# Reshaping a minibinder against an HTH domain antitoxin

A phenylalanine in a target loop sat amid this binding site, between helical stretches offering both hydrophobic and charged side chains. It belonged to an HTH domain antitoxin from the Terrabacteria group, and facing it was a 94-residue minibinder.

Target sequence: MEYKTKITIPEDIVLSLRTSDEDIVKDMKQTLAVKYYKERKLSLGQCAELAEMPKEDFIKLLSSNEISIFNFEDDEELLEDIRNA

Starting binder: SSEFEILYKKGEEFFKELGIENKFEDENIEPGALFYLAFPKLKRAFELYGKDVSDESIIDKILEGLKKVRDGEIETVEEFKFFLLKLVKEEVEQ

Every structure and binding effect we will discuss was predicted, not measured. Each trial made substitutions in the working design, the best binder so far; residues named as contact partners belong to the target.

## Trial 1: glutamate 30 to tyrosine, leucine 34 to valine

The binder's Glu30 lay against target Leu44, its backbone hydrogen-bonded to Tyr37, while Leu34 grazed Ile69. Predicted affinity fell. No reliable placement emerged to explain why.

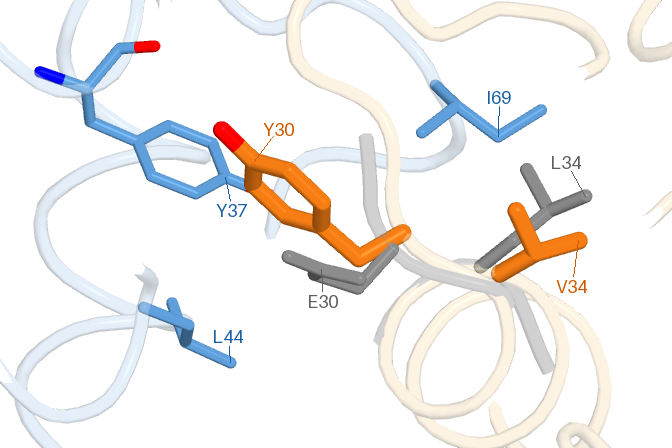
Glutamate 30 to tyrosine and leucine 34 to valine, old side chains gray and new orange, with target Tyr37, Leu44 and Ile69 blue. Dashes in these pictures mark polar contacts in a single prediction; the discussion ignores those that don't recur across predictions.

## Trial 2: phenylalanine 24 to glutamate, leucine 84 to tryptophan

Both residues were peripheral, Phe24 brushing target Arg40 and Leu84 brushing Phe70. The modelled interaction got weaker, and the binding geometry was too uncertain to interpret.

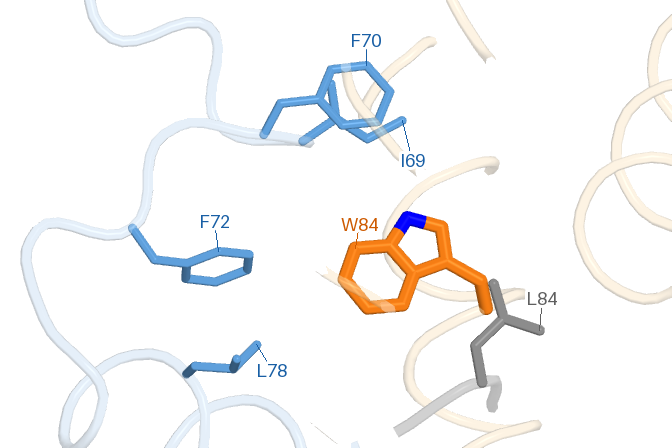
Leucine 84 to tryptophan, near target Phe70 and Phe72.

## Trial 3: glutamate 30 to leucine, phenylalanine 80 to leucine, lysine 81 to glutamate

Glu30 met target Tyr37 and Leu44, Phe80 had no steady partner, and Lys81 rested on Ile69 and Phe70 while salt-bridging target Asp81. The combination was computed to be unfavorable. It could not be placed confidently, though repulsion from Asp81 was a plausible contributor.

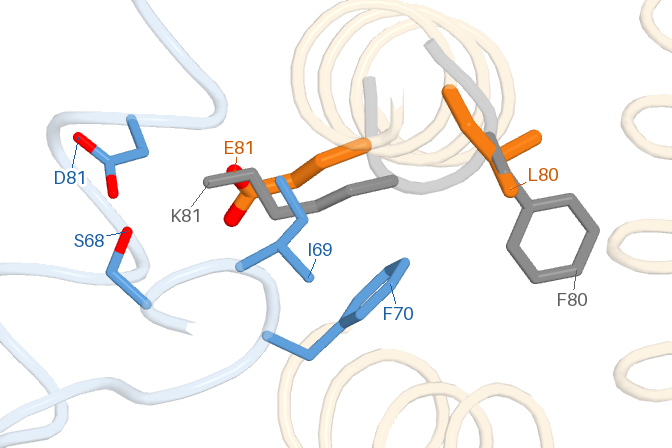
Lysine 81 to glutamate and phenylalanine 80 to leucine, near target Phe70 and Asp81.

## Trial 4: tyrosine 8 to lysine, leucine 37 to methionine

Tyr8, in helix 1, covered target Leu44, Lys55 and Ile59; Leu37, in helix 2, touched Ile59 and Phe72. Predicted affinity decreased. Without a dependable structure, we could only suspect lost aromatic packing.

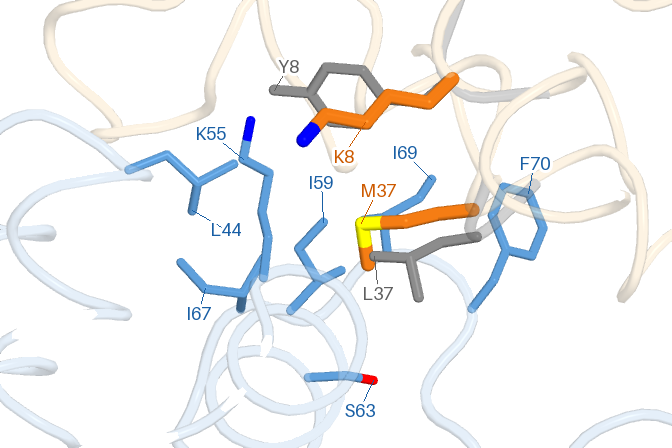
Tyrosine 8 to lysine and leucine 37 to methionine, near target Lys55 and Ile59.

## Trial 5: leucine 37 to tyrosine, leucine 85 to glutamine

Leu37 contacted target Ile59 and Phe72, and Leu85, in helix 4, contacted Asp81 and Ile82. Predicted affinity fell sharply, with no trustworthy placement. Added bulk and polarity may have disrupted both patches.

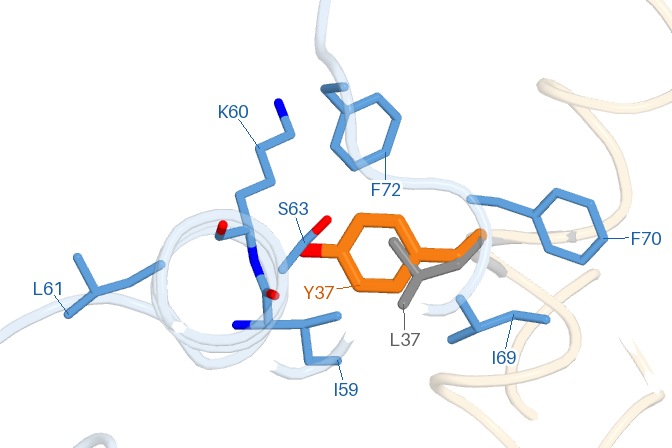
Leucine 37 to tyrosine, near target Ile59 and Phe72.

## Trial 6: leucine 34 to phenylalanine, leucine 37 to arginine, alanine 45 to serine

Along helix 2, Leu34 skimmed target Ile69, Leu37 met Ile59 and Phe72, and Ala45 met Leu78. The modelled interaction got much weaker. The geometry was unresolved, but a charge among those hydrophobic groups would probably be costly.

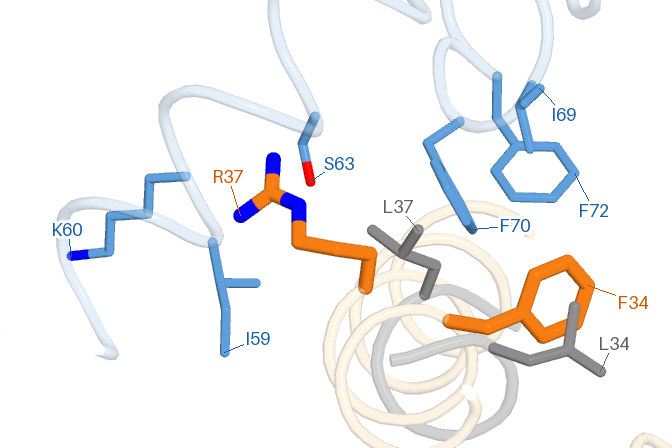
Leucine 37 to arginine and leucine 34 to phenylalanine, near target Ile59 and Ile69.

## Trial 7: arginine 44 to asparagine, glutamate 78 to arginine, lysine 81 to serine

Arg44 and Lys81 formed salt bridges with target Asp75 and Asp81, respectively; Glu78 had no consistent partner. Predicted affinity hardly moved, and the starting binder remained the working design. Both bridges vanished, while Asn44 still touched Leu78 and Ser81 touched Ile69, suggesting those charge pairs were dispensable.

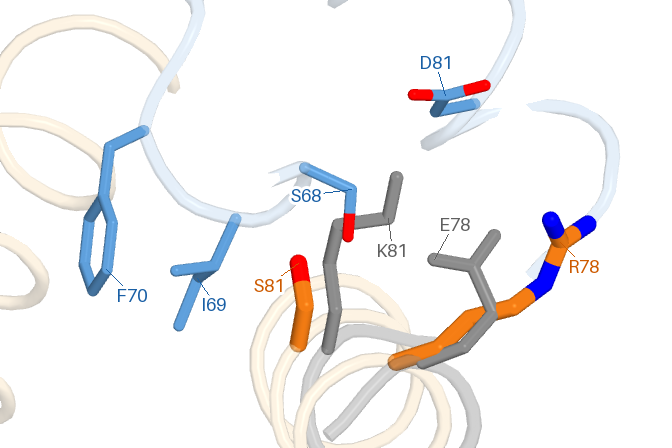
Lysine 81 to serine and glutamate 78 to arginine, with target Ile69 and Asp81.

## Trial 8: proline 40 to leucine, lysine 41 to methionine, phenylalanine 82 to tryptophan

Pro40 made no lasting contact. Lys41 lay across target Phe70 and Leu78 and hydrogen-bonded to Asn71's backbone, while Phe82 touched Ala85. Predicted affinity rose, and this became the working design.

Leu40 now reached target Phe72, Met41 kept the packing without the hydrogen bond, and Trp82 spanned Asp81 and Ala85. Broader nonpolar coverage probably helped, as might removing a proline from a helix, but no substitution was tested alone.

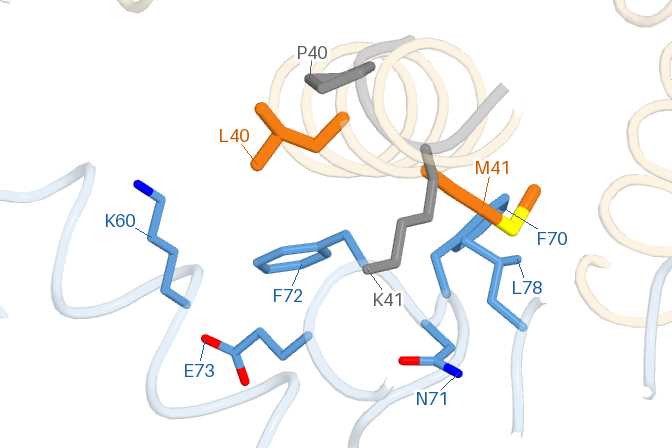
Lysine 41 to methionine and proline 40 to leucine, near target Phe70, Phe72 and Leu78.

## Trial 9: tyrosine 36 to lysine, phenylalanine 80 to leucine

Tyr36 leaned on target Glu56 and hydrogen-bonded to it; Phe80 by now touched Phe70. This pair was computed to be unfavorable. Neither replacement held a contact, the binder shifted, and its Ser1 and Phe4 also lost interactions with Glu56. The rings may have steadied its orientation.

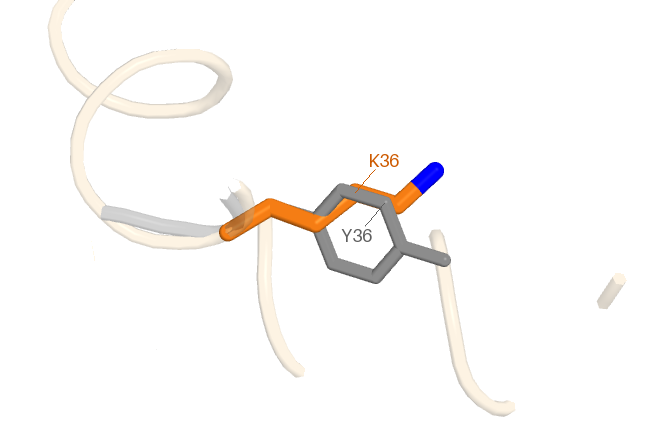
Tyrosine 36 to lysine, with no target residue close enough to draw.

## Trial 10: isoleucine 29 to arginine, lysine 61 to methionine

Loop residue Ile29 just reached target Tyr37, and Lys61, in helix 3, had no regular partner. Predicted affinity stayed about level, so neither substitution was kept. Arg29 hydrogen-bonded to Tyr37's backbone and lay against Tyr37 and Arg40, whose like charge perhaps offset the gain.

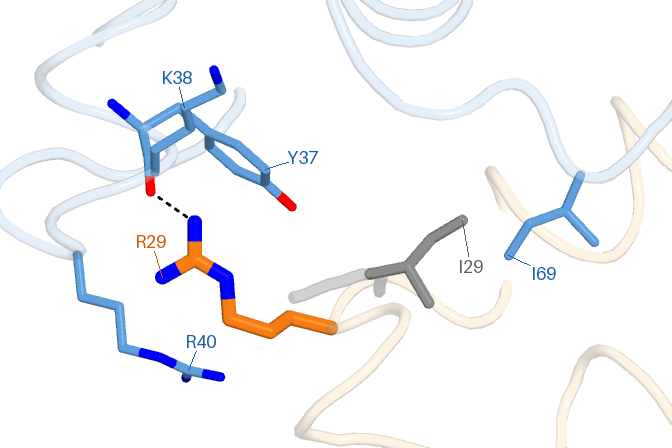
Isoleucine 29 to arginine, near target Tyr37 and Arg40.

## Trial 11: glutamate 30 to leucine, alanine 33 to tryptophan

Glu30 sat against target Leu44, and Ala33 against Ile59. The modelled interaction got weaker. Leu30 moved to Tyr37 and Leu62, and Trp33 spread over Ile59, Lys60 and Ser63, but helix 1 lost contacts with Lys55 and Glu56. The large ring may have displaced it.

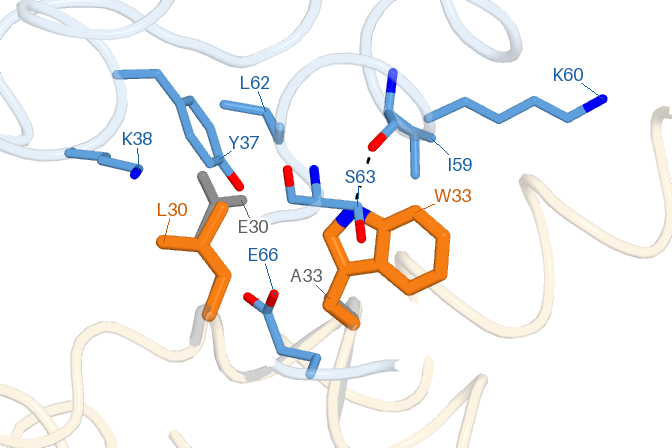
Alanine 33 to tryptophan and glutamate 30 to leucine, near target Tyr37 and Ile59.

## Trial 12: leucine 40 to phenylalanine, lysine 81 to aspartate

Leu40 touched target Phe72, while Lys81 covered Ile69 and Phe70. Predicted affinity decreased. The binder's Phe40 merely grazed Ser63, and its new aspartate kept only Phe70, so lost hydrophobic contact was a likely cause.

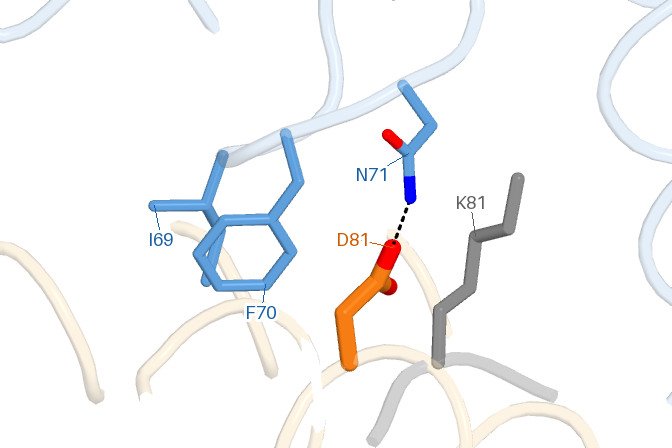
Lysine 81 to aspartate, near target Ile69 and Phe70.

## Trial 13: asparagine 28 to tyrosine, valine 77 to alanine

Asn28 rested on target Tyr37, and Val77 on Ile69 and Phe70. The substitutions were computed to be favorable, and both were carried forward. Tyr28 reached Lys38 and Ile67, neighboring Ile29 gained Leu62 and Ser68, and Ala77 retained Ile69. A better-seated binder loop may have outweighed the lost Phe70 contact.

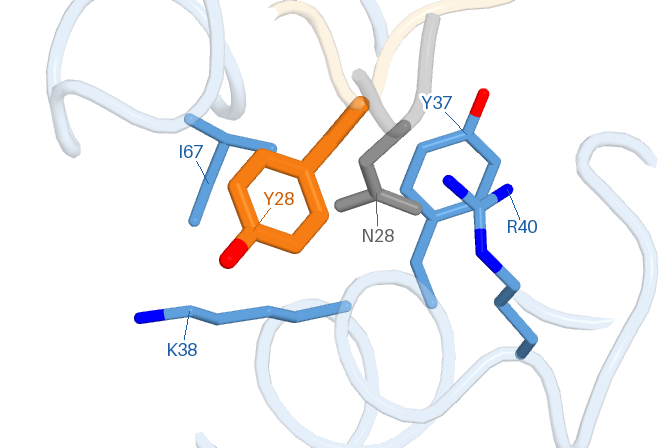
Asparagine 28 to tyrosine, near target Lys38 and Ile67.

## Trial 14: isoleucine 29 to arginine, alanine 45 to glycine

Ile29 now contacted target Leu62 and Ser68; Ala45 lightly touched Leu78 and Ile82. Predicted affinity fell steeply. Arg29 hydrogen-bonded to Tyr37 near Arg40, while the binder's Glu30 lost its backbone bond to Tyr37. Gly45 kept the faint contacts but may have destabilized helix 2.

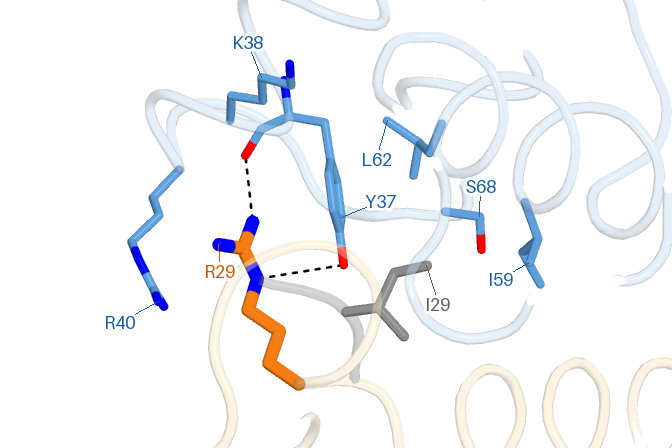
Isoleucine 29 to arginine, with target Tyr37, Arg40 and Leu62.

## Trial 15: tyrosine 28 to asparagine, lysine 81 to tyrosine, tryptophan 82 to asparagine

Tyr28 met target Lys38 and Ile67, Lys81 met Ile69 and Phe70, and Trp82 covered Asp81 and Ala85. The trio was computed to be strongly unfavorable. Asn28 hydrogen-bonded to Tyr37 and Lys38, and Tyr81 to target Asp81, but Asn82 disengaged. New polar bonds apparently could not replace the lost packing.

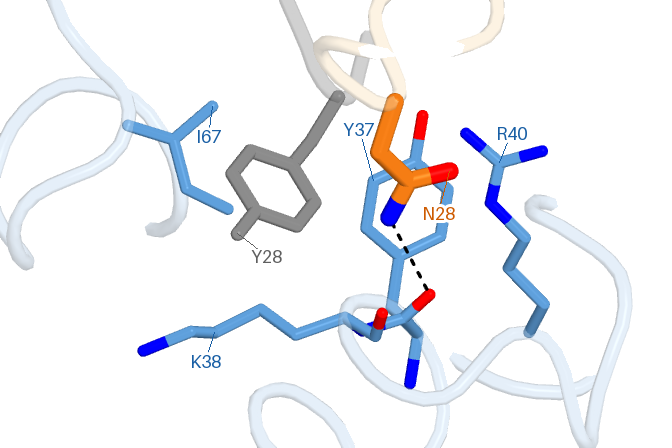
Tyrosine 28 to asparagine, near target Tyr37, Lys38 and Ile67.

## Trial 16: glutamate 30 to isoleucine, alanine 33 to isoleucine

Glu30 hydrogen-bonded to target Tyr37 through both backbone and side chain, and Ala33 abutted Ile59. The modelled interaction got far weaker. Both isoleucines reached Glu66, but those Tyr37 bonds disappeared and helix 1 again lost contacts with Lys55 and Glu56. Branched side chains may have forced a poorer fit.

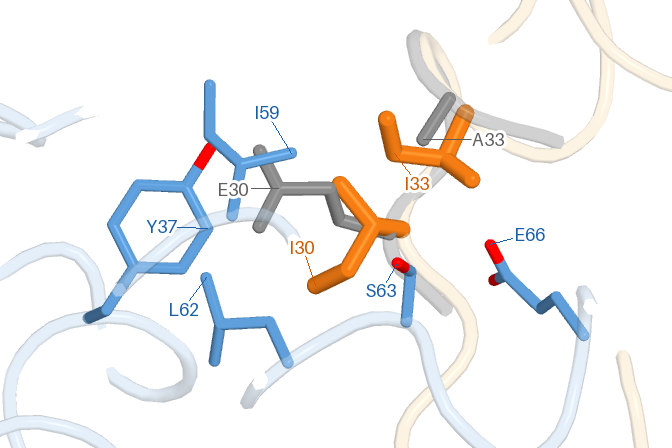
Glutamate 30 to isoleucine and alanine 33 to isoleucine, near target Tyr37, Ile59 and Glu66.

## Trial 17: isoleucine 29 to arginine, leucine 37 to valine

Ile29 lay against target Leu62 and Ser68, and Leu37 against Ile59, Ser63 and Phe70. Predicted affinity increased, giving a new working design.

Arg29 hydrogen-bonded to the backbones of target Tyr37 and Leu42, Val37 settled on Phe70 and Phe72, and Tyr28 gained Ile59 and Leu62. Arginine had brought no gain in earlier combinations, so perhaps the smaller valine made room for the loop to rearrange.

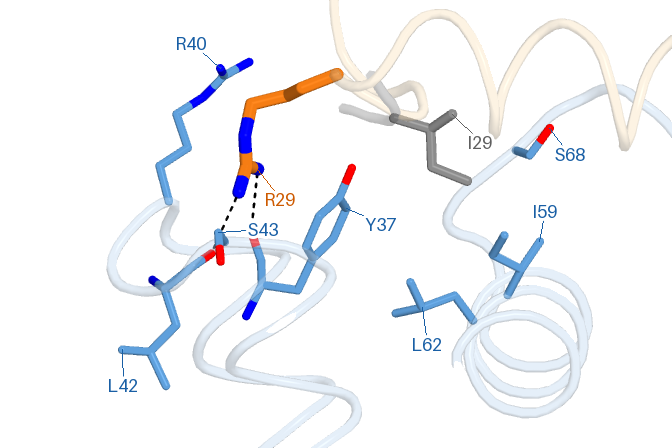
Isoleucine 29 to arginine, near target Tyr37, Arg40 and Leu42.

## Trial 18: lysine 10 to leucine, phenylalanine 15 to alanine

Neither helix 1 residue consistently touched the target. Predicted affinity fell. The replacements made no steady contacts either, leaving the result unexplained at the interface; Phe15 may have supported the binder's fold.

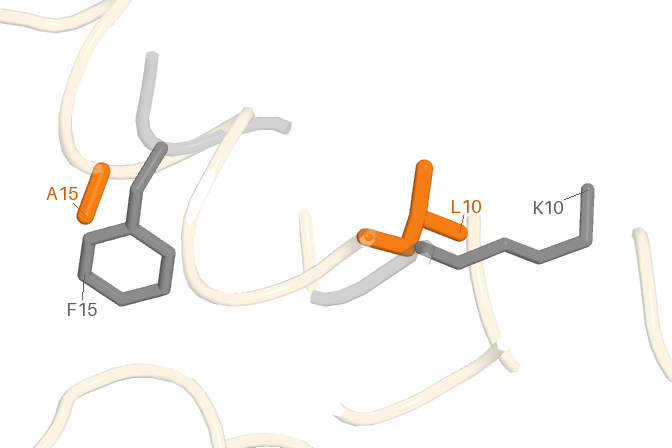
Lysine 10 to leucine and phenylalanine 15 to alanine, with no target residue nearby.

## What the target wants from a binder

The best design came from trial 17 and included the substitutions from trials 8 and 13. Its predicted affinity was far above that of the starting binder, and its interface was confidently modelled.

Final binder: SSEFEILYKKGEEFFKELGIENKFEDEYREPGALFYVAFLMLKRAFELYGKDVSDESIIDKILEGLKKVRDGEIETAEEFKWFLLKLVKEEVEQ

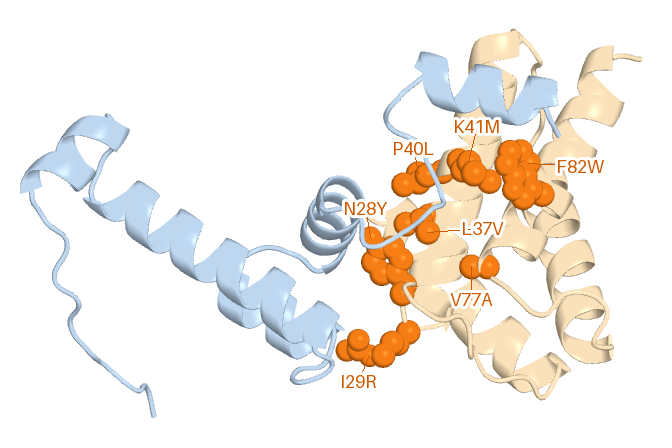
The final complex, target pale blue and binder pale orange, with substituted side chains as orange spheres.

So what should we take away? The predictions favored nonpolar coverage of target Phe70 and Phe72 by the binder's Val37, Leu40 and Met41, with Trp82 over target Asp81 and Ala85. They favored a binder loop combining aromatic packing and hydrogen bonds, with Tyr28, Arg29 and Glu30 around target Tyr37, and they favored keeping the binder's Tyr8 and Tyr36 against target Ile59 and Glu56.

They disfavored designs with hydrophobic replacements at binder position 30, bulk at 33, long or large side chains at 37, glycine at 45, or acids at 81. Because substitutions always came in groups, each of these preferences remained an inference.